The binder covered a patch of the crossover junction endodeoxyribonuclease RusA made up of largely hydrophobic strands, one side of a helix and nearby charged loops. It was a nanobody of 126 residues, numbered here sequentially along the chain, as is the target.

Target sequence: MITLVLPFPPSMNTYWRNLNGRTLLSAKGRRYKSEVIAAVYEQLKKKPKPITDNVAVKVEFYPPNNIRRDMDNYFKALFDSLTTAGVWVDDSQIKRIESDWLNDNKGMVLISICEKAA

Starting nanobody: EVQLLESGGGLVQAGDSLRLSCAASGRPVSLYSMGWFRQAPGKEREFVAAISGYNGRTYYADSVKGRFTISRDNAKNTVYLQMNSLKPEDTAIYYCAAILSVDPDLLLSVSAMDYWGQGTQVTVSS

This is the structural model for those sequences.
């Protein structure tokens, strides 16, 4: 099991942008992805070997303020960034998600990742 | 949830060294940002040192910088405060504290801490 403390992700609406019919990372998306890669490297103390089996994840969101947010807008930036960081090979490995929305105003997310037995 | 237990306090003379330990149970200390705070008689609890679980950086109050070193041993699930060149003004109850955070300003804040230990007394005589 891997557990990581990461910055609160940007929403899907601000992580991507459209340019000439293409979907690209925004500046905010690029910054978030870079922060996640650095945090993964520091917290695992090495370049991760990607998990190749299916995974179950538990995500605890600690939003930075009490502005109304739809939880489902925040998974994609988080999972895409973890894929790029090399925690797993592809988002399609995620077969179970548990999630909580907490009111501590910390501006972070806690994610626990377990390999599912075959 | 994490539980914190400090040890290593005592009575020492000025110029001596002491090492405080904070044993954690529950989640790994590597996940949390961990800190040491102290409260002298008649004073408010104040920041001493912290180590970030997010980026591994260390932070020190100006009054202890160069004399105190925070470290952690993930295998023992323990955080340490090495206190060198102790002074009478270092006399206080020392508390271990933990927070889940990516914001370094929260690591310095008494009111932001999620978990506290019970404290250990350090007394430095002249």
């Amino acid at each position: 099991m891997i557990t990581l403390v990461l910055p609160f992700p940007p929403s899907m609406n601000t992580y991507w942008r459209n340019l000439n019919g293409r979907t690209l990372l925004s500046a905010k998306g690029r910054r978030y992805k870079s922060e996640v890669i650095a945090a993964v490297y520091e917290q695992l103390k090495k370049k991760p070997k990607p998990i190749t089996d299916n995974v179950a994840v538990k995500v605890e969101f600690y939003p930075p303020n009490n502005i109304r947010r739809d939880m489902d807008n925040y998974f994609k930036a988080l999972f895409d960034s973890l894929t790029t960081a090399g925690v797993w090979v592809d988002d399609s490995q995620i077969k179970r998600i548990e999630s909580d929305w907490l009111n501590d105003n910390k501006g972070m997310v806690l994610i626990s990742i377990c390999e599912k037995a075959a | 949830e994490v539980q914190l237990l400090e040890s290593g306090g005592g009575l020492v003379q000025a110029g001596d060294s002491l090492r405080l330990s904070c044993a954690a149970s529950g989640r790994p200390v590597s996940l949390y940002s961990m800190g040491w705070f102290r409260q002298a008689p008649g004073k408010e609890r104040e920041f001493v040192a912290a180590i970030s679980g997010y980026n591994g950086r260390t932070y020190y109050a100006d009054s202890v910088k160069g004399r105190f070193t925070i470290s952690r041993d993930n295998a023992k699930n323990t955080v340490y405060l090495q206190m060198n060149s102790l002074k009478p003004e270092d006399t206080a109850i020392y508390y271990c504290a933990a927070i889940l955070s990516v914001d370094p300003d929260l690591l310095l804040s008494v009111s932001a801490m999620d978990y506290w230990g019970q404290g250990t007394q350090v007394t430095v005589s002249s």

The strands contributed Thr3, Val5, Leu6, Pro7, Met108 and Leu110, the helix Ala39, Glu42 and Gln43, and the loops Lys45, Asp104 and Lys106. All structures and outcomes below were computed rather than measured, and real binding may differ. Each step mutated the baseline, the best nanobody up to that point.

## Step 1: Gly53→His

For the Gly53→His variant, predicted affinity improved greatly. Gly53, in CDR2, had only grazed target Val5 and Gln43, whereas histidine packed against both, probably filling space that glycine left empty. Elsewhere, binder Val102 gained contact with target Val5, and framework Arg72 no longer lay near the like-charged target Lys45. This variant became the baseline.

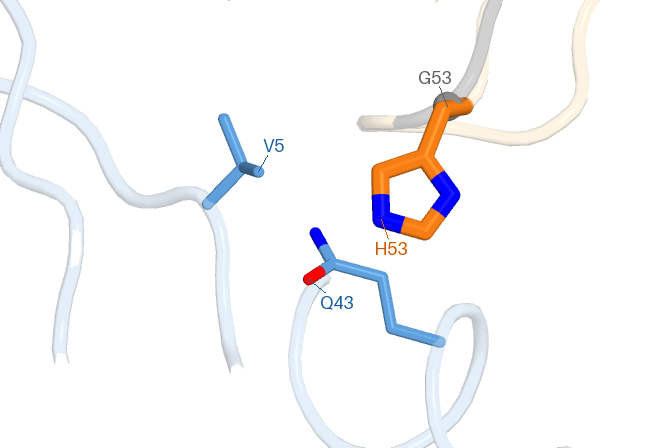
Gly53→His beside Val5 and Gln43, with the old side chain gray, the new one orange and target residues blue. Dashes in these pictures mark polar contacts in a single prediction; a bond that most other predictions lack is treated as absent in the text.

## Step 2: Tyr54→Phe and Ile99→Asp

Compared with the baseline, Tyr54→Phe with Ile99→Asp fared far worse in the prediction. Tyr54, in CDR2, had packed on target Pro7 and Ala39 and made a backbone hydrogen bond to Gln43, while Ile99, in CDR3, had brushed target Lys106. The variant could not be placed reliably, so the lost hydroxyl and the added charge could not be judged separately.

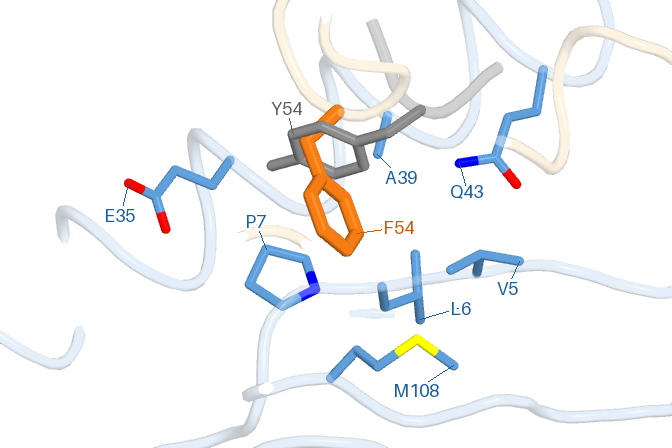
Tyr54→Phe near target Pro7, Ala39 and Gln43.

## Step 3: Leu31→Asp and Tyr54→Glu

The variant carrying Leu31→Asp and Tyr54→Glu was expected to bind far less tightly than the baseline. No dependable pose emerged. Leu31, in CDR1, had rested on target Thr3, and Tyr54 on Pro7 and Ala39. Carboxylates are costly to bury against such uncharged surfaces, so either mutation could have been responsible.

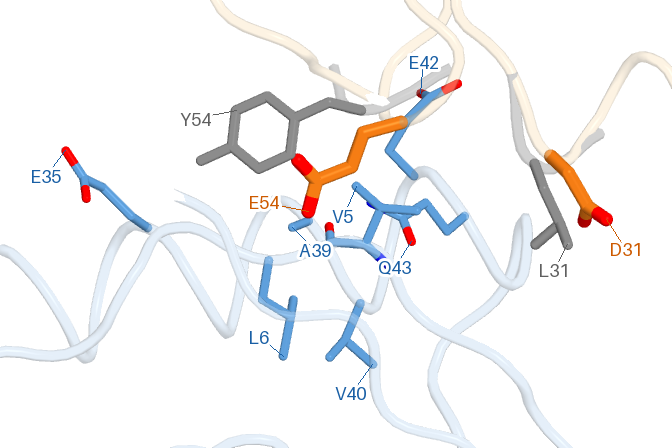
Tyr54→Glu and Leu31→Asp, laid onto the earlier pose, with target Val5, Ala39 and Gln43.

## Step 4: Asp114→Asn

With Asp114→Asn, computed affinity declined sharply. Asp114, in CDR3, had formed a salt bridge with target Lys106. Asparagine is similar in size but neutral, and the variant had no settled pose, suggesting that the charge helped anchor the nanobody.

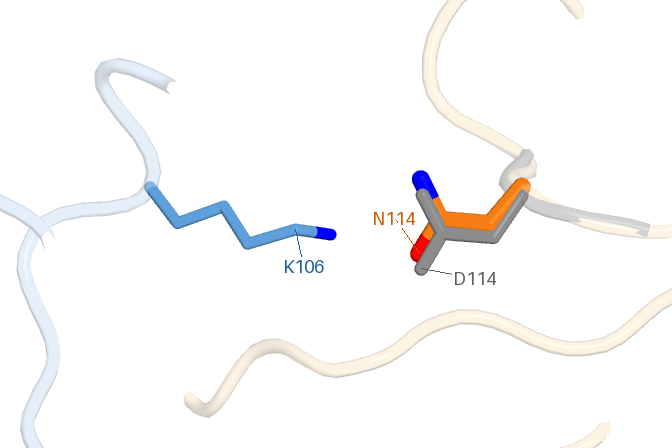
Asp114→Asn, laid onto the earlier pose, beside target Lys106.

## Step 5: Pro28→Asn and Asp114→Glu

Set against the baseline, Pro28→Asn with Asp114→Glu gave better predicted binding. Glutamate kept the salt bridge to target Lys106, and binder Leu100 gained packing on target Leu110. Position 28, in CDR1, made no consistent contact before or after. The longer acid may have reached the lysine more comfortably, but neither mutation was tested alone. Both were carried forward.

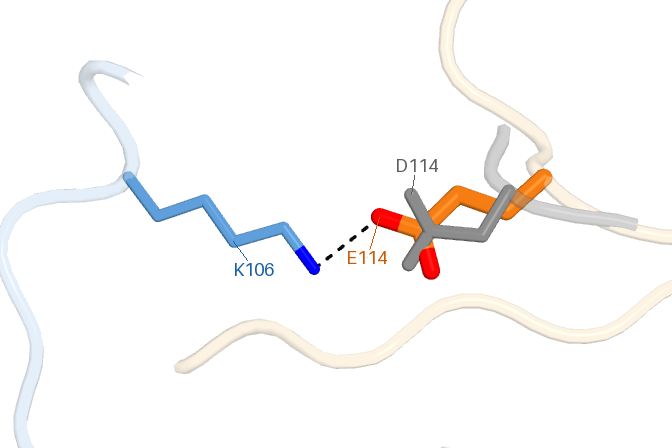
Asp114→Glu beside target Lys106.

## Step 6: Gly56→Arg and Leu100→Ile

The Gly56→Arg, Leu100→Ile variant was modelled as binding less tightly than the baseline. In CDR2, where glycine had scarcely reached target Glu42, arginine packed on that residue and hydrogen-bonded to its backbone, but brought positive charge near Lys45. In CDR3, Ile100 kept the backbone hydrogen bond to target Lys106 and the packing on Met108, while trading Leu110 for Val5. Repulsion or the altered packing may have outweighed the gains.

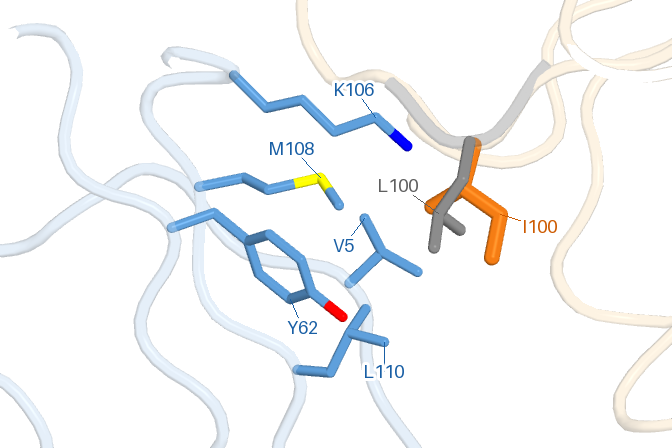
Leu100→Ile among target Val5, Lys106, Met108 and Leu110.

## Step 7: Gly56→His

For Gly56→His alone, predicted affinity fell steeply. Glycine had been at the edge of target Glu42, and with histidine the model found no convincing arrangement. Together with the arginine result, this hinted that the loop benefits from glycine's small size or backbone freedom.

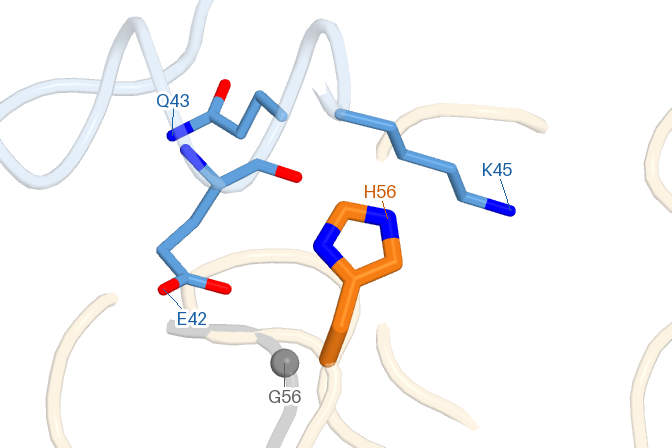
Gly56→His near target Glu42, Gln43 and Lys45.

## Step 8: Glu114→Thr

Relative to the baseline, Glu114→Thr came out far worse in the computation. Short, neutral threonine could not replace the salt bridge to target Lys106, and the pose became uncertain, as it had with asparagine.

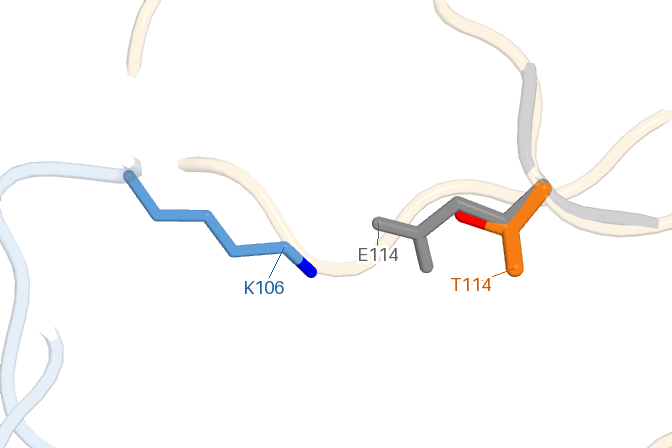
Glu114→Thr, laid onto the earlier pose, beside target Lys106.

## Step 9: Glu114→Tyr

The Glu114→Tyr variant was predicted to bind much less tightly than the baseline. The nanobody adopted a different pose, with tyrosine packed on target Glu42, Gln43 and Lys45, away from Lys106. These contacts apparently did not compensate for losing the salt bridge and the original arrangement.

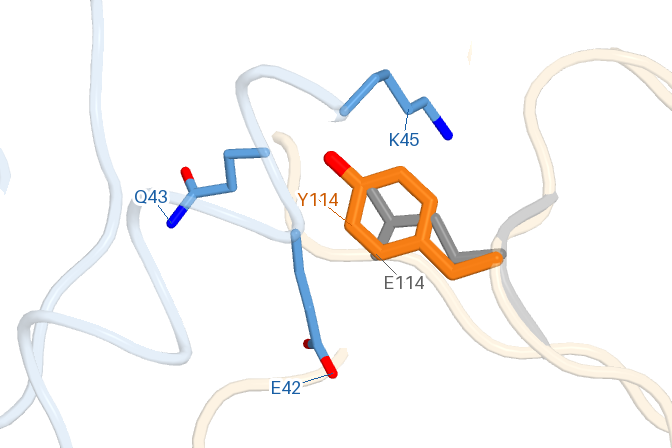
Glu114→Tyr with target Glu42, Gln43 and Lys45, the old binder laid onto the new pose.

## Step 10: Tyr54→Asn

With Tyr54→Asn, modelled affinity dropped markedly, and the nanobody's placement was unreliable. Asparagine could in principle keep the backbone hydrogen bond to target Gln43, but it has no ring to cover Pro7 and Ala39. This single mutation suggested that the tyrosine side chain itself mattered.

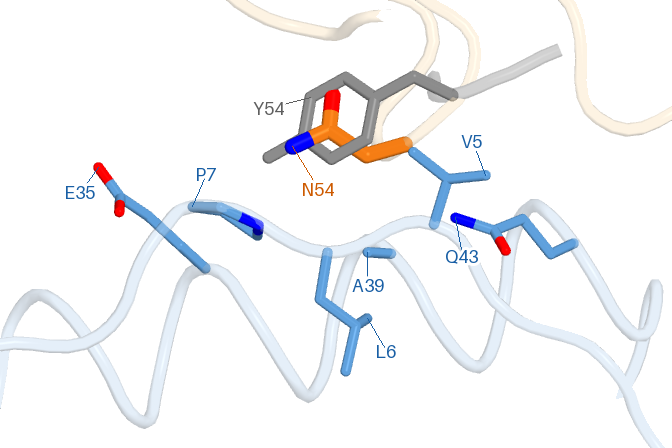
Tyr54→Asn near target Pro7, Ala39 and Gln43.

## Step 11: Tyr54→Phe and Glu114→Arg

Next to the baseline, Tyr54→Phe with Glu114→Arg was computed to be worse. The pose changed: Phe54 left the helix to pack on target Met108 and Leu110, with a backbone hydrogen bond to Lys106, while Arg114 packed and formed a salt bridge with target Glu42. Charge reversal plausibly drove position 114 away from Lys106, although the effect of phenylalanine was not isolated.

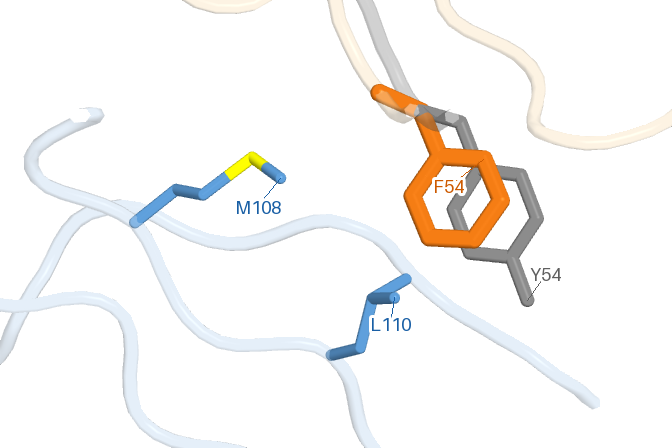
Tyr54→Phe with target Met108 and Leu110, the old binder laid onto the new pose.

## Step 12: Ser101→Ala

The Ser101→Ala variant was expected to bind more tightly than the baseline. Serine, in CDR3, had lightly touched target Met108, and alanine lightly touched both Met108 and Val5. Removing a hydroxyl beside these nonpolar residues may have eased burial. Binder Leu106 also gained packing on target Lys106, although Glu114 now lay near the like-charged target Asp104. Ala101 joined the baseline.

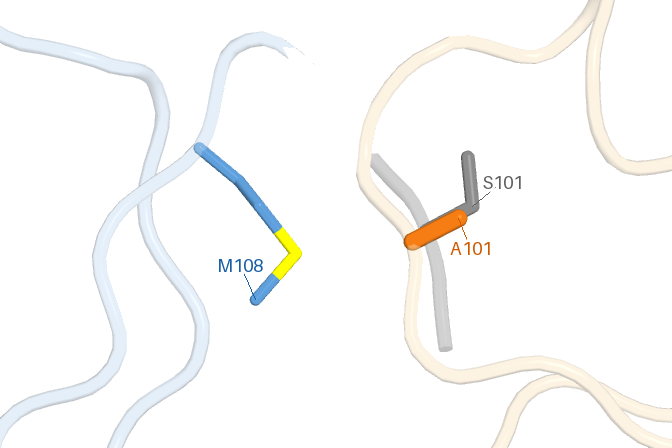
Ser101→Ala beside target Met108.

## Step 13: His53→Phe and Leu100→Met

For His53→Phe with Leu100→Met, predicted affinity declined substantially. Phe53 still packed on target Val5 and Gln43. Met100 kept its hold on target Lys106 and Met108 and added Val5 and Leu110. However, binder Tyr54 lost its hydrogen bond to Gln43, and Val102 its contact with Val5. One or both replacements may have nudged these neighbours out of place.

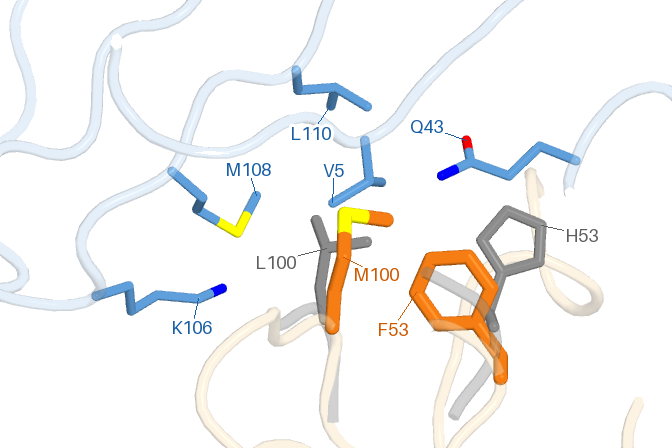
Leu100→Met and His53→Phe among target Val5, Gln43, Lys106, Met108 and Leu110.

## Step 14: Asn55→Thr and Leu106→Val

Judged against the baseline, Asn55→Thr with Leu106→Val was far worse in the model, and gave no trustworthy pose. Asn55, in CDR2, had grazed target Glu42, and Leu106, in CDR3, had packed on target Lys106. Shorter valine may have missed the lysine, or β-branching may have disturbed either loop; the contacts could not settle this.

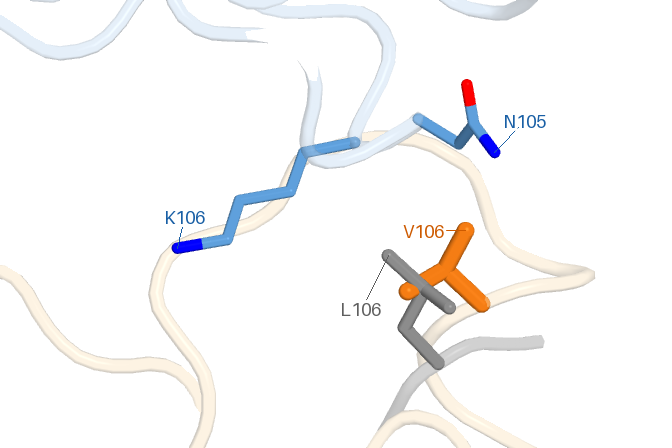
Leu106→Val near target Asn105 and Lys106.

## Step 15: Val102→Tyr

The Val102→Tyr variant was predicted to bind far less tightly than the baseline. Val102, in CDR3, had nestled among target Val5, Leu6, Pro7 and Met108. Tyrosine was probably too bulky for this hydrophobic niche, and no clear pose was found.

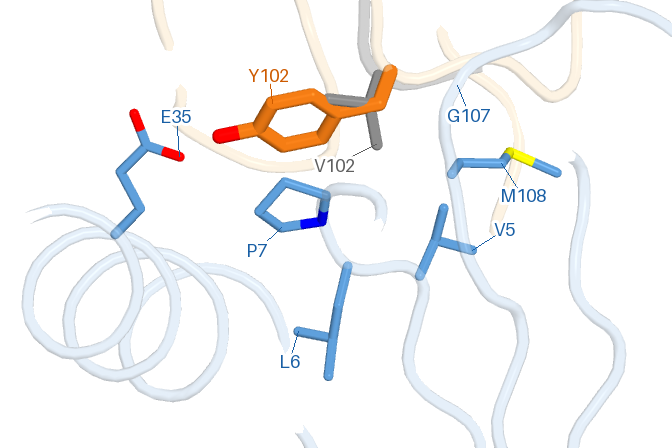
Val102→Tyr among target Val5, Leu6, Pro7 and Met108.

## The resulting design and the target's preferences

The best design overall came from step 12 and carried Pro28→Asn, Gly53→His, Ser101→Ala and Asp114→Glu. Its interface was modelled with confidence, and its predicted binding was far better than that of the starting nanobody.

Final nanobody: EVQLLESGGGLVQAGDSLRLSCAASGRNVSLYSMGWFRQAPGKEREFVAAISHYNGRTYYADSVKGRFTISRDNAKNTVYLQMNSLKPEDTAIYYCAAILAVDPDLLLSVSAMEYWGQGTQVTVSS

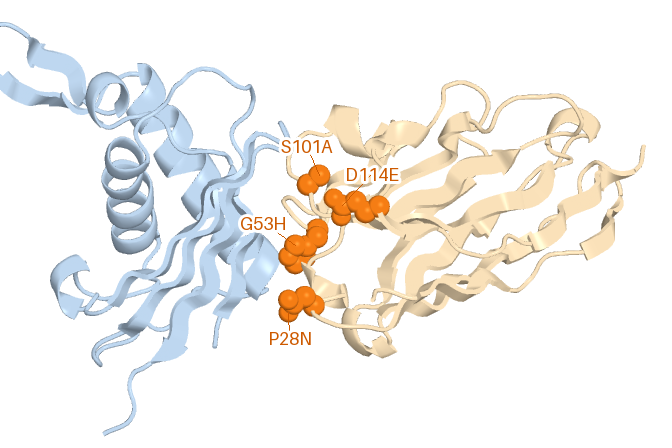
The final complex, with the target pale blue, the binder pale orange and side chains that differ from the start as orange spheres.

The predictions favored an acid at binder position 114, paired with target Lys106; every neutral or positive replacement lost or changed the pose. On the target's strands they favored compact hydrophobic side chains: Val102 among Val5, Leu6, Pro7 and Met108, with Ala101 alongside and Leu100 on Met108, its backbone bonded to Lys106. Toward the helix they favored His53 against target Val5 and Gln43, and Tyr54 over Pro7 and Ala39. Binder Leu31 on target Thr3 and binder Leu106 on target Lys106 completed the interface, though neither was mutated alone.

The predictions argued against bulk at binder positions 56 and 102, small polar or acidic residues at 54, and loss of the negative charge at 114. Added contacts did not ensure better predicted binding when they came with charge repulsion or the loss of existing interactions.